Designing a minibinder against a Histoplasma HAD superfamily hydrolase

The target is a HAD superfamily hydrolase from Histoplasma.

Target sequence: MLPTRVMSAAVSSSLRPWRFAPLRPDASNEGNKATLKGVVFDVDGTLCLPQNYMFQEMRSALGIDKSVDIIGHIRSLPTQEDRTAAITRIRNIEREAMVKQVPQPGLLELMDYLQSKALKRALCTRNFETPVNHLLTTHLPTHEFLPIITRDTPDILPKPDPAGILHIAKEWGTKPEDLIMVGDSLDDMTAGHLAGAATILLLNDHNRALKEHEHTHMWVKRLDDIISILEDGVADPAENPKDDDDDEWVNEQ

Starting binder: RSERERRRRRLRRIVRRLAELLEKGMFERAAFVLFYLIDELEYSDDAEDAEILELLTRLLDAVFSGSDKEYIRELIDELREAVR

A model of the two together, with the target as the first chain:
């Protein structure tokens, strides 16, 4: 006897199981055993405004195109004085870019909330180490993220491949289905979706079309909007809740 | 104190990543991690940070001068010990 016929008639009208149980202190989790174990974040465009211009500025300052290795170019300069000057200029460009790093609205509020719920947090980014290290030391000094997967992490395929998220789940000893991936790009949504995690898109002026993509499970306008989603619970996506208004349904909570 | 412990754990993690980059010959990436760490430690009042800063400066010089692999390996080993 299969219960599918009963479920399609009665359940599709208003009630659904939780993908993740509500985290608010007075919530009941009867009838749903799924508990959020952790959150994986992209960095550039998600936790801070985009900063990928730094290497372009460095190459421009050196008069080289993007195919040229910066360190190799500096080594090839004819005198030590030329090399020292180039190194100083590159370091000044890096320092100025780090001063311009801007955290996304609601970043600290969300991180304080996740810490208060003892949720695990990891980073999965295609960015380089420097902006990640600066963000953590300057804007998030009381927060920890482990593991941290960057472009420089060996033996892990980059997004949209789910490898980074699967690696994080393994390190945490949890199922990917018990995780949320938060990002601002299609590659973030696809990596999370293929891993089996829930996905949250942080909307910006350039990614609005991604609200409609099948790999985008939920979306928010600010990072701290995620708090209310977690407090109220994340519904298990049944086929019927995916109608024309499913994005608005999630955000009205 | 709690923040000093968190800062020290971050330092160990970043140094581990730096060592991995250097061992893989990823010197452009390693140089930028070195820039970051040197800038962070130049303003530290912690006495242990002075030894670490000196090793990082020698590593940066080795990367830009193209020093041989054994010298870089020796500096990495000293750095790992210094941050333990």
């Amino acid at each position: 006897m299969l219960p599918t016929r009963v479920m399609s008639a009665a359940v599709s009208s208003s009630l659904r199981p939780w993908r993740f149980a509500p985290l608010r202190p007075d919530a009941s989790n009867e009838g749903n055993k799924a508990t959020l174990k952790g959150v994986v974040f992209d960095v550039d465009g998600t936790l801070c405004l985009p900063q990928n211009y730094m290497f372009q500025e460095m190459r421009s300052a050196l008069g080289i195109d993007k195919s040229v290795d910066i360190i190799g170019h500096i080594r090839s300069l004819p005198t030590q004085e030329d090399r020292t000057a180039a190194i100083t200029r590159i370091r000044n460009i890096e320092r100025e870019a780090m001063v311009k790093q801007v955290p996304q609205p609601g970043l600290l509020e969300l991180m304080d909330y996740l810490q208060s719920k003892a949720l695990k947090r990891a980073l999965c980014t295609r960015n380089f180490e420097t902006p990640v290290n600066h963000l953590l030391t300057t804007h998030l000094p009381t927060h920890e993220f482990l593991p941290i997967i960057t472009r420089d992490t060996p033996d892990i395929l980059p997004k949209p491949d789910p490898a980074g998220i699967l690696h994080i789940a393994k390190e945490w000893g949890t199922k990917p289905e018990d995780l949320i991936m938060v990002g601002d790009s299609l590659d973030d949504m696809t990596a999370g979706h293929l891993a089996g995690a829930a996905t949250i898109l942080l909307l910006n002026d350039h990614n609005r079309a991604l609200k409609e993509h099948e790999h985008t499970h939920m979306w928010v306008k600010r990072l701290d909007d995620i708090i209310s989603i977690l407090e109220d619970g994340v519904a298990d996506p049944a086929e019927n809740p995916k109608d024309d208004d499913d994005d608005e349904w999630v955000n009205e909570q | 104190r709690s923040e000093r412990e968190r800062r020290r754990r971050r330092l160990r993690r970043i140094v581990r990543r730096l060592a991995e980059l250097l061992e893989k010959g990823m010197f452009e990436r390693a140089a930028f991690v070195l820039f970051y760490l040197i800038d962070e430690l130049e303003y530290s009042d912690d006495a242990e940070d002075a030894e670490i800063l000196e090793l990082l400066t020698r590593l940066l010089d080795a990367v830009f001068s193209g020093s041989d692999k054994e010298y870089i390996r020796e500096l990495i080993d000293e750095l790992r010990e210094a941050v333990r």

All structures and binding effects described here were computed, and none was measured.

The first mutant, R10E, ranked about level with the starting design. In the binder's first helix, Arg10 had rested against target Leu136 and hydrogen-bonded to the backbone of the target loop at Leu140, Pro141 and His143. Glutamate cannot donate such bonds and only grazed the target, yet their loss cost little. The swap was not kept.

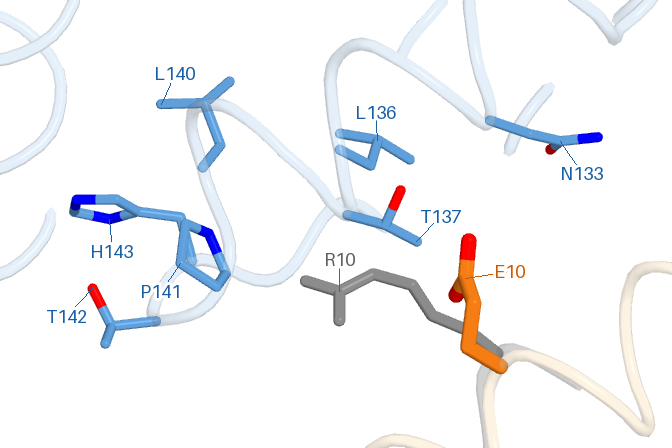
R10E near target Leu136, Leu140, Pro141 and His143, with the old side chain gray, the new one orange and target residues blue. Here and below, any dashes link polar atoms that lie close in one sampled model; a bond that most other predictions lack is treated as absent in the text.

With F35N, predicted affinity fell. Phe35, in the binder's second helix, had lain against target Ile87, Ile90 and Arg91. The mutant could not be placed reliably, but a small polar amide would probably cover this greasy patch poorly.

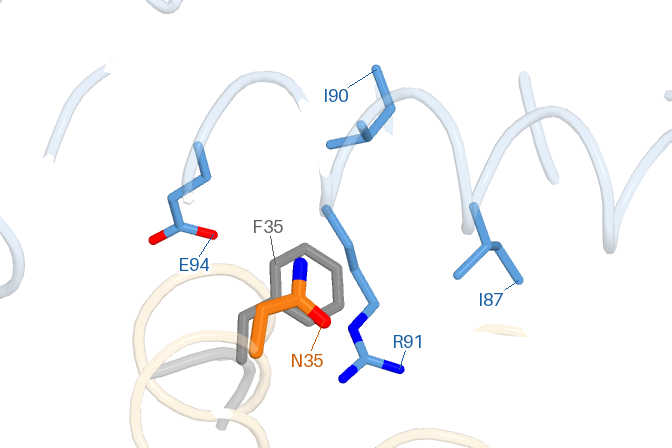
F35N beside target Ile87, Ile90 and Arg91.

F35Y ranked far lower than the starting design, again without a dependable pose. Tyrosine keeps the ring and adds only a hydroxyl, which may have been crowded or left without a partner near the target's isoleucines. Both results suggested a site that disfavors polar groups, and Phe35 stayed.

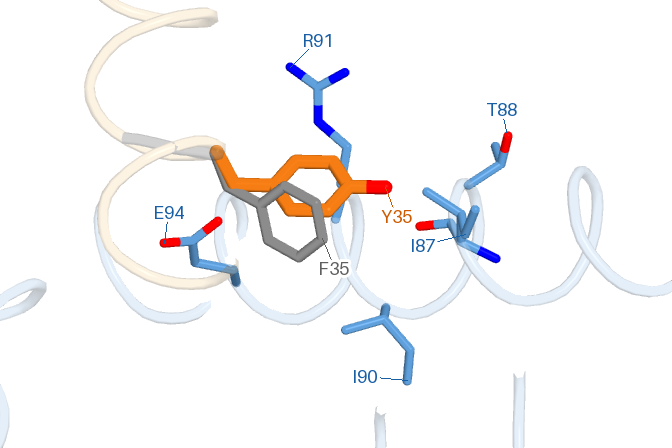
F35Y laid onto the earlier design's pose, near target Ile87, Ile90 and Arg91.

Combining R10K, D39F and E42D made the modelled interaction much weaker, and the complex was uncertain. Binder Asp39 had formed salt bridges with target Arg91 and Arg95, which phenylalanine cannot do. That loss was a plausible cause, since binder Arg10 had already tolerated a swap and Glu42 scarcely reached the target, but no swap was tested alone.

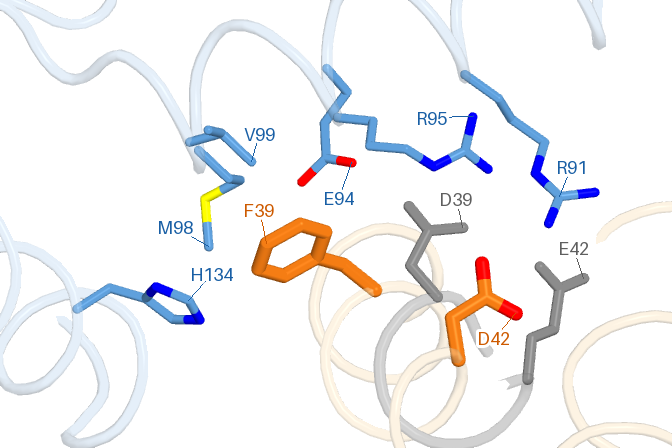
D39F and E42D near target Arg91, Glu94 and Arg95.

The pair E28R and R29K left predicted affinity essentially unchanged. Binder Glu28 had paired with target Arg59, and binder Arg29 with target Asp152. Now Arg28 faced a like charge and Lys29 found no lasting partner. The binder shifted, however, and its Phe32 and Tyr36 picked up packing on target Met54 and Met98, respectively, perhaps in compensation. The starting design remained the best so far.

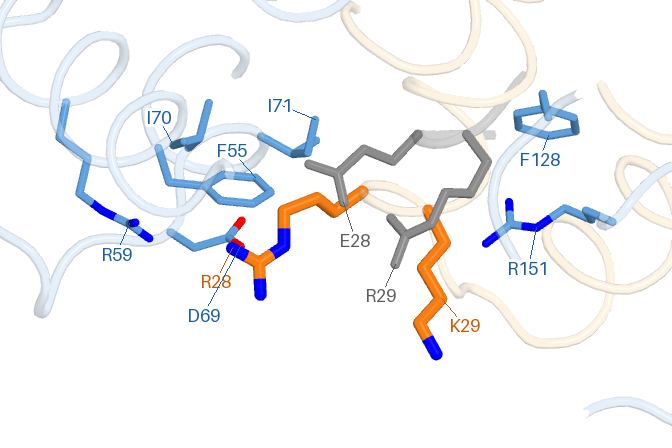
E28R and R29K near target Arg59, Asp69, Ile70 and Phe128.

I14L ranked higher and became the best design so far. Like isoleucine, leucine at this first-helix position lay against target Asn133. The differences were elsewhere: binder Val33 reached target Thr130, and binder Tyr36 gained hydrogen bonds to target Asn133 and the His134 backbone, while some other contacts lapsed. Moving the side chain's branch point may have let the second helix settle better.

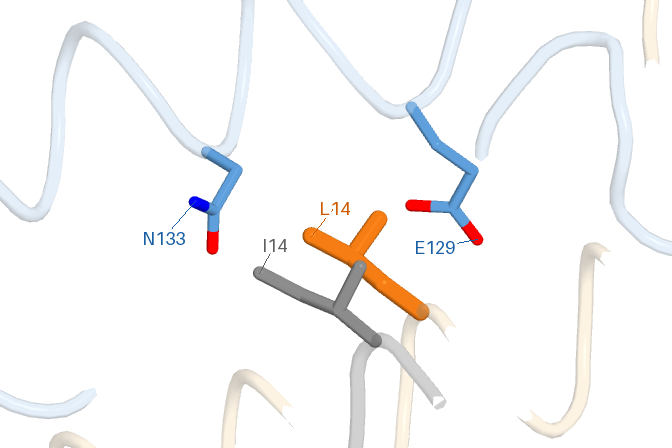
I14L beside target Glu129 and Asn133.

The modelled interaction got weaker with L14E, R17F and Y36F together, so they were dropped. Binder Glu14 added a hydrogen bond to target Asn133, but Phe17 gave up arginine's salt bridge to target Glu129. Binder Phe36, lacking a hydroxyl, lost tyrosine's hydrogen bonds and kept only its packing on target Thr130. This thinner contact may have mattered, though the three effects could not be separated.

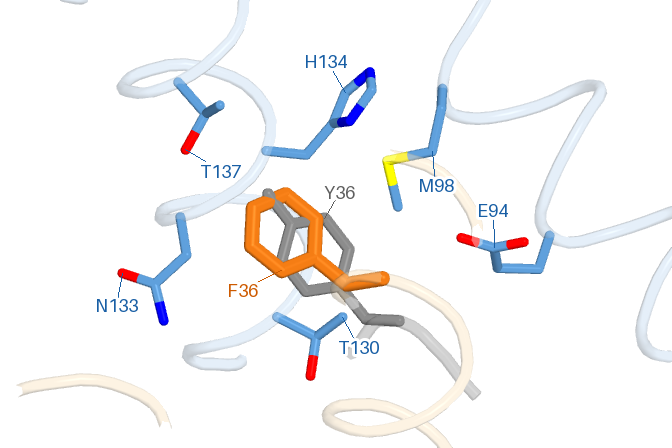
Y36F near target Met98, Thr130, Asn133 and His134.

A mutant carrying E28W, F35L and E42Y ranked far below the best design so far and gave no trustworthy complex. It removed binder Glu28's pairing with target Arg59, replaced the ring at 35 with a smaller side chain, and added bulk at the interface's edge. The result fitted the earlier sensitivity of Phe35 without proving that leucine was responsible.

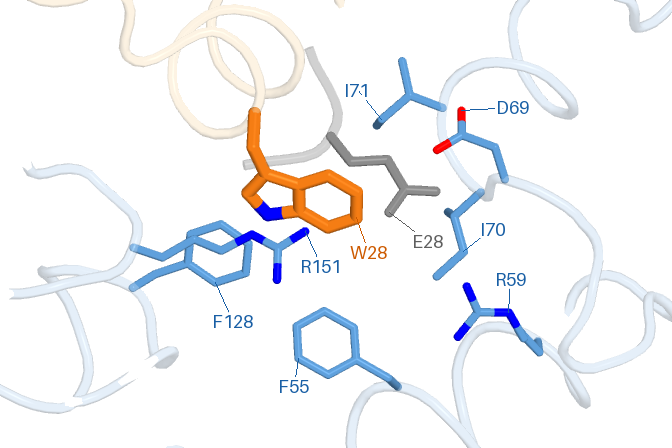
E28W near target Arg59, Asp69, Ile70 and Ile71.

Predicted affinity rose with R17V and K24R, and both were carried forward. Binder Val17 still packed against target Glu129 and Asp152, without arginine's salt bridge, so that bridge was evidently dispensable. Binder Lys24 had only brushed target Pro154, and Arg24 held no stable contact in this model. Apart from binder Phe32 reaching target Met54, the contacts offered little to explain the gain.

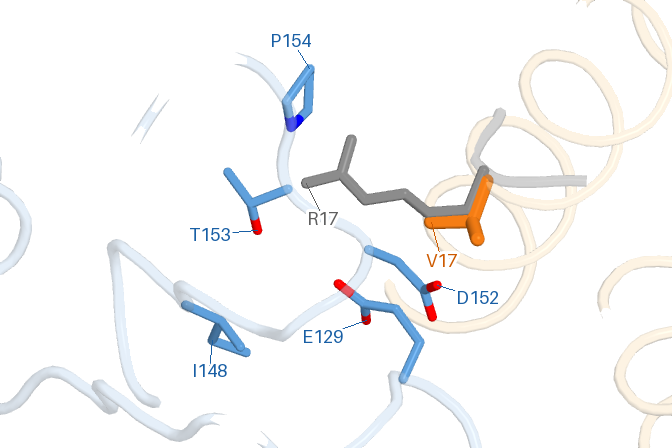
R17V beside target Glu129, Ile148 and Asp152.

Y36W with F64V made no real difference to the ranking and was not adopted. Binder Trp36 lost tyrosine's hydrogen bonds but lay across target Thr130, Asn133 and Thr137. In the binder's third helix, Phe64 had covered target Ile71, Ile74 and Ile87. The smaller valine kept Ile87 and touched target Arg83. The swaps may have offset each other, or both may have mattered little.

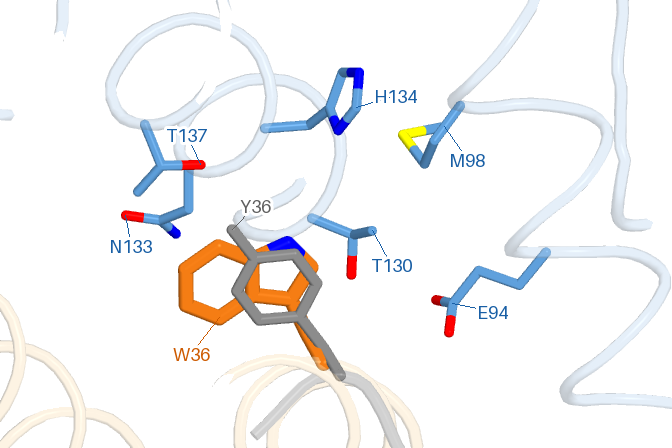
Y36W near target Thr130, Asn133, His134 and Thr137.

R6V, V33I and Y36W together strengthened the modelled interaction, giving a new best design so far. Binder Val6 kept arginine's packing on target Thr142 and Glu144 but lost a hydrogen bond to the Pro141 backbone. Binder Ile33 leaned on target Glu129, where valine had met Thr130. Trp36, this time with Phe64 retained, spanned target Thr130, Asn133, His134 and Thr137. Its broad ring may suit that helix face, but the credit belonged to the three swaps jointly.

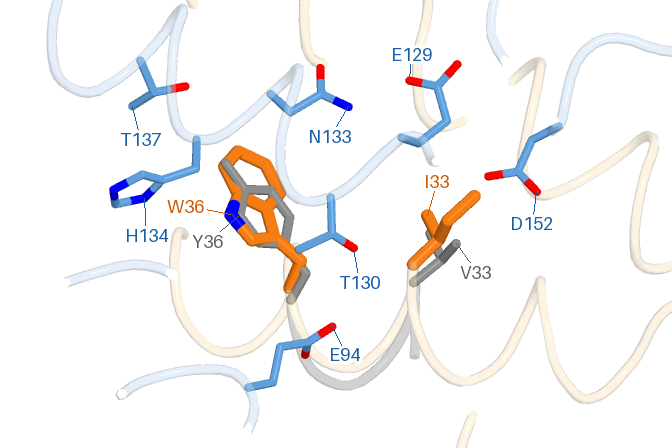
Y36W and V33I near target Glu129, Thr130, Asn133, His134 and Thr137.

Predicted affinity held steady with R1N and F27S, which were not kept. At the binder's tip, Asn1 replaced a salt bridge to target Glu144 with a hydrogen bond. Binder residue 27 only skimmed target Ile71 as either phenylalanine or serine, so there was probably little to lose.

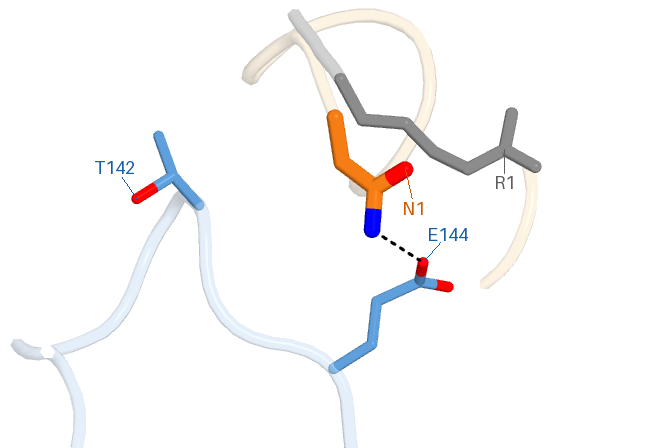
R1N near target Thr142 and Glu144.

Y43E also ranked about the same, leaving the best design so far in place. Neither residue at this binder loop position had a persistent target contact, which probably explains why the added charge mattered so little.

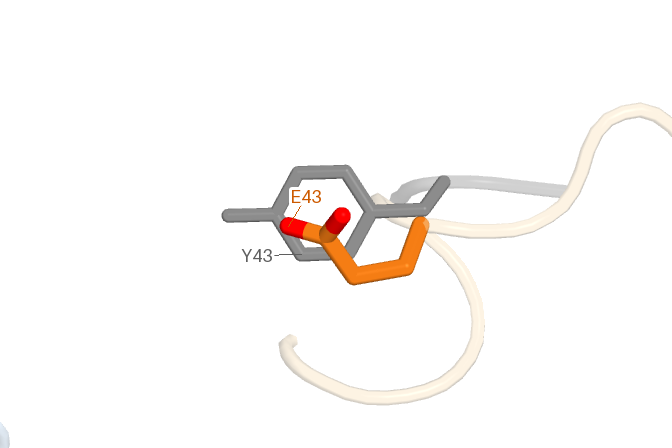
Y43E, with no target residue close enough to be drawn.

With R13T and F64Y, predicted affinity fell sharply, and both were discarded. Binder Arg13 had formed a salt bridge with target Glu129 and rested on Ile148, and the short threonine held neither. Binder Tyr64 kept target Ile87 but lost Ile71 and Ile74. Because valine had lost those same contacts in a mutant that held its rank, lost packing alone seemed insufficient. A hydroxyl among isoleucines, the removal of Arg13, or both could have been responsible.

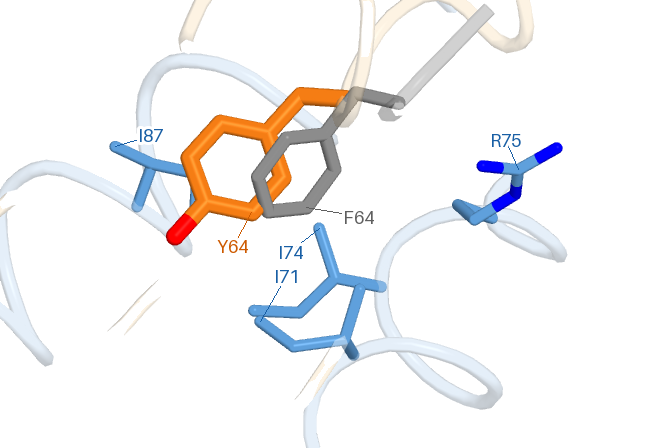
F64Y near target Ile71, Ile74, Arg75 and Ile87.

R9N, R24A and E40Y left the modelled interaction about as strong as before and were not adopted. Binder Asn9 traded a salt bridge to target Glu144 for a hydrogen bond. Binder Arg24 had by now settled against target Pro154 and paired with Asp155, and alanine gave up both. Binder Tyr40 packed on target Thr137, which glutamate had hardly reached, possibly making up for these losses.

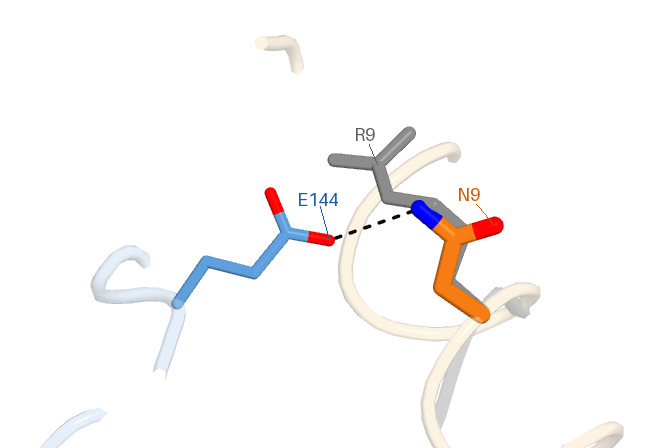
R9N beside target Glu144.

The best design overall was therefore the one completed by R6V, V33I and Y36W, which also carried I14L, R17V and K24R. It ranked far higher than the start, and its interface was predicted with confidence.

Final binder: RSEREVRRRRLRRLVRVLAELLERGMFERAAFILFWLIDELEYSDDAEDAEILELLTRLLDAVFSGSDKEYIRELIDELREAVR

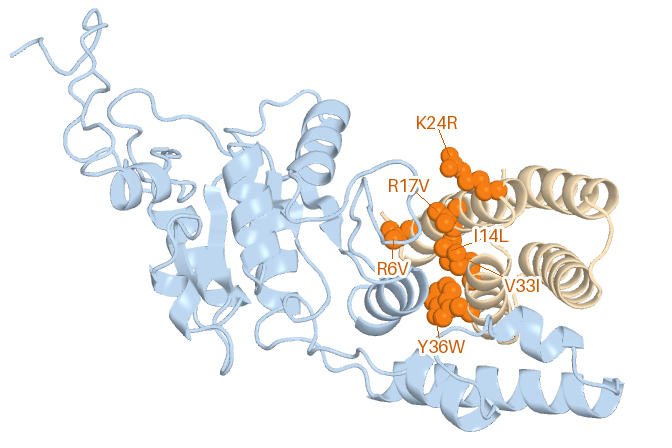
The final complex, with the target pale blue, the binder pale orange and the side chains that differ from the start as orange spheres.

The predictions favor a binder that covers the target's hydrophobic patches with nonpolar side chains. The clearest preference was phenylalanine at binder position 35, against target Ile87 and Arg91. Binder Phe64 covered target Ile71, Ile74 and Ile87, and Phe32, never varied, covered target Phe55, Met58, Ile70 and Ile90. Along the target's stretch from Glu129 to Thr137, they favor binder Leu14 and, on evidence from combined swaps, Val17, Ile33 and a broad tryptophan at 36.

Among charged residues, the predictions support keeping binder Asp39 opposite target Arg91 and Arg95, and binder Arg13 opposite target Glu129, although neither was changed alone. Charges at binder positions 1, 9, 10, 24, 28 and 29 appeared more negotiable. What they disfavor most clearly is a polar group at position 35, even a single added hydroxyl, and the same caution may apply at 64.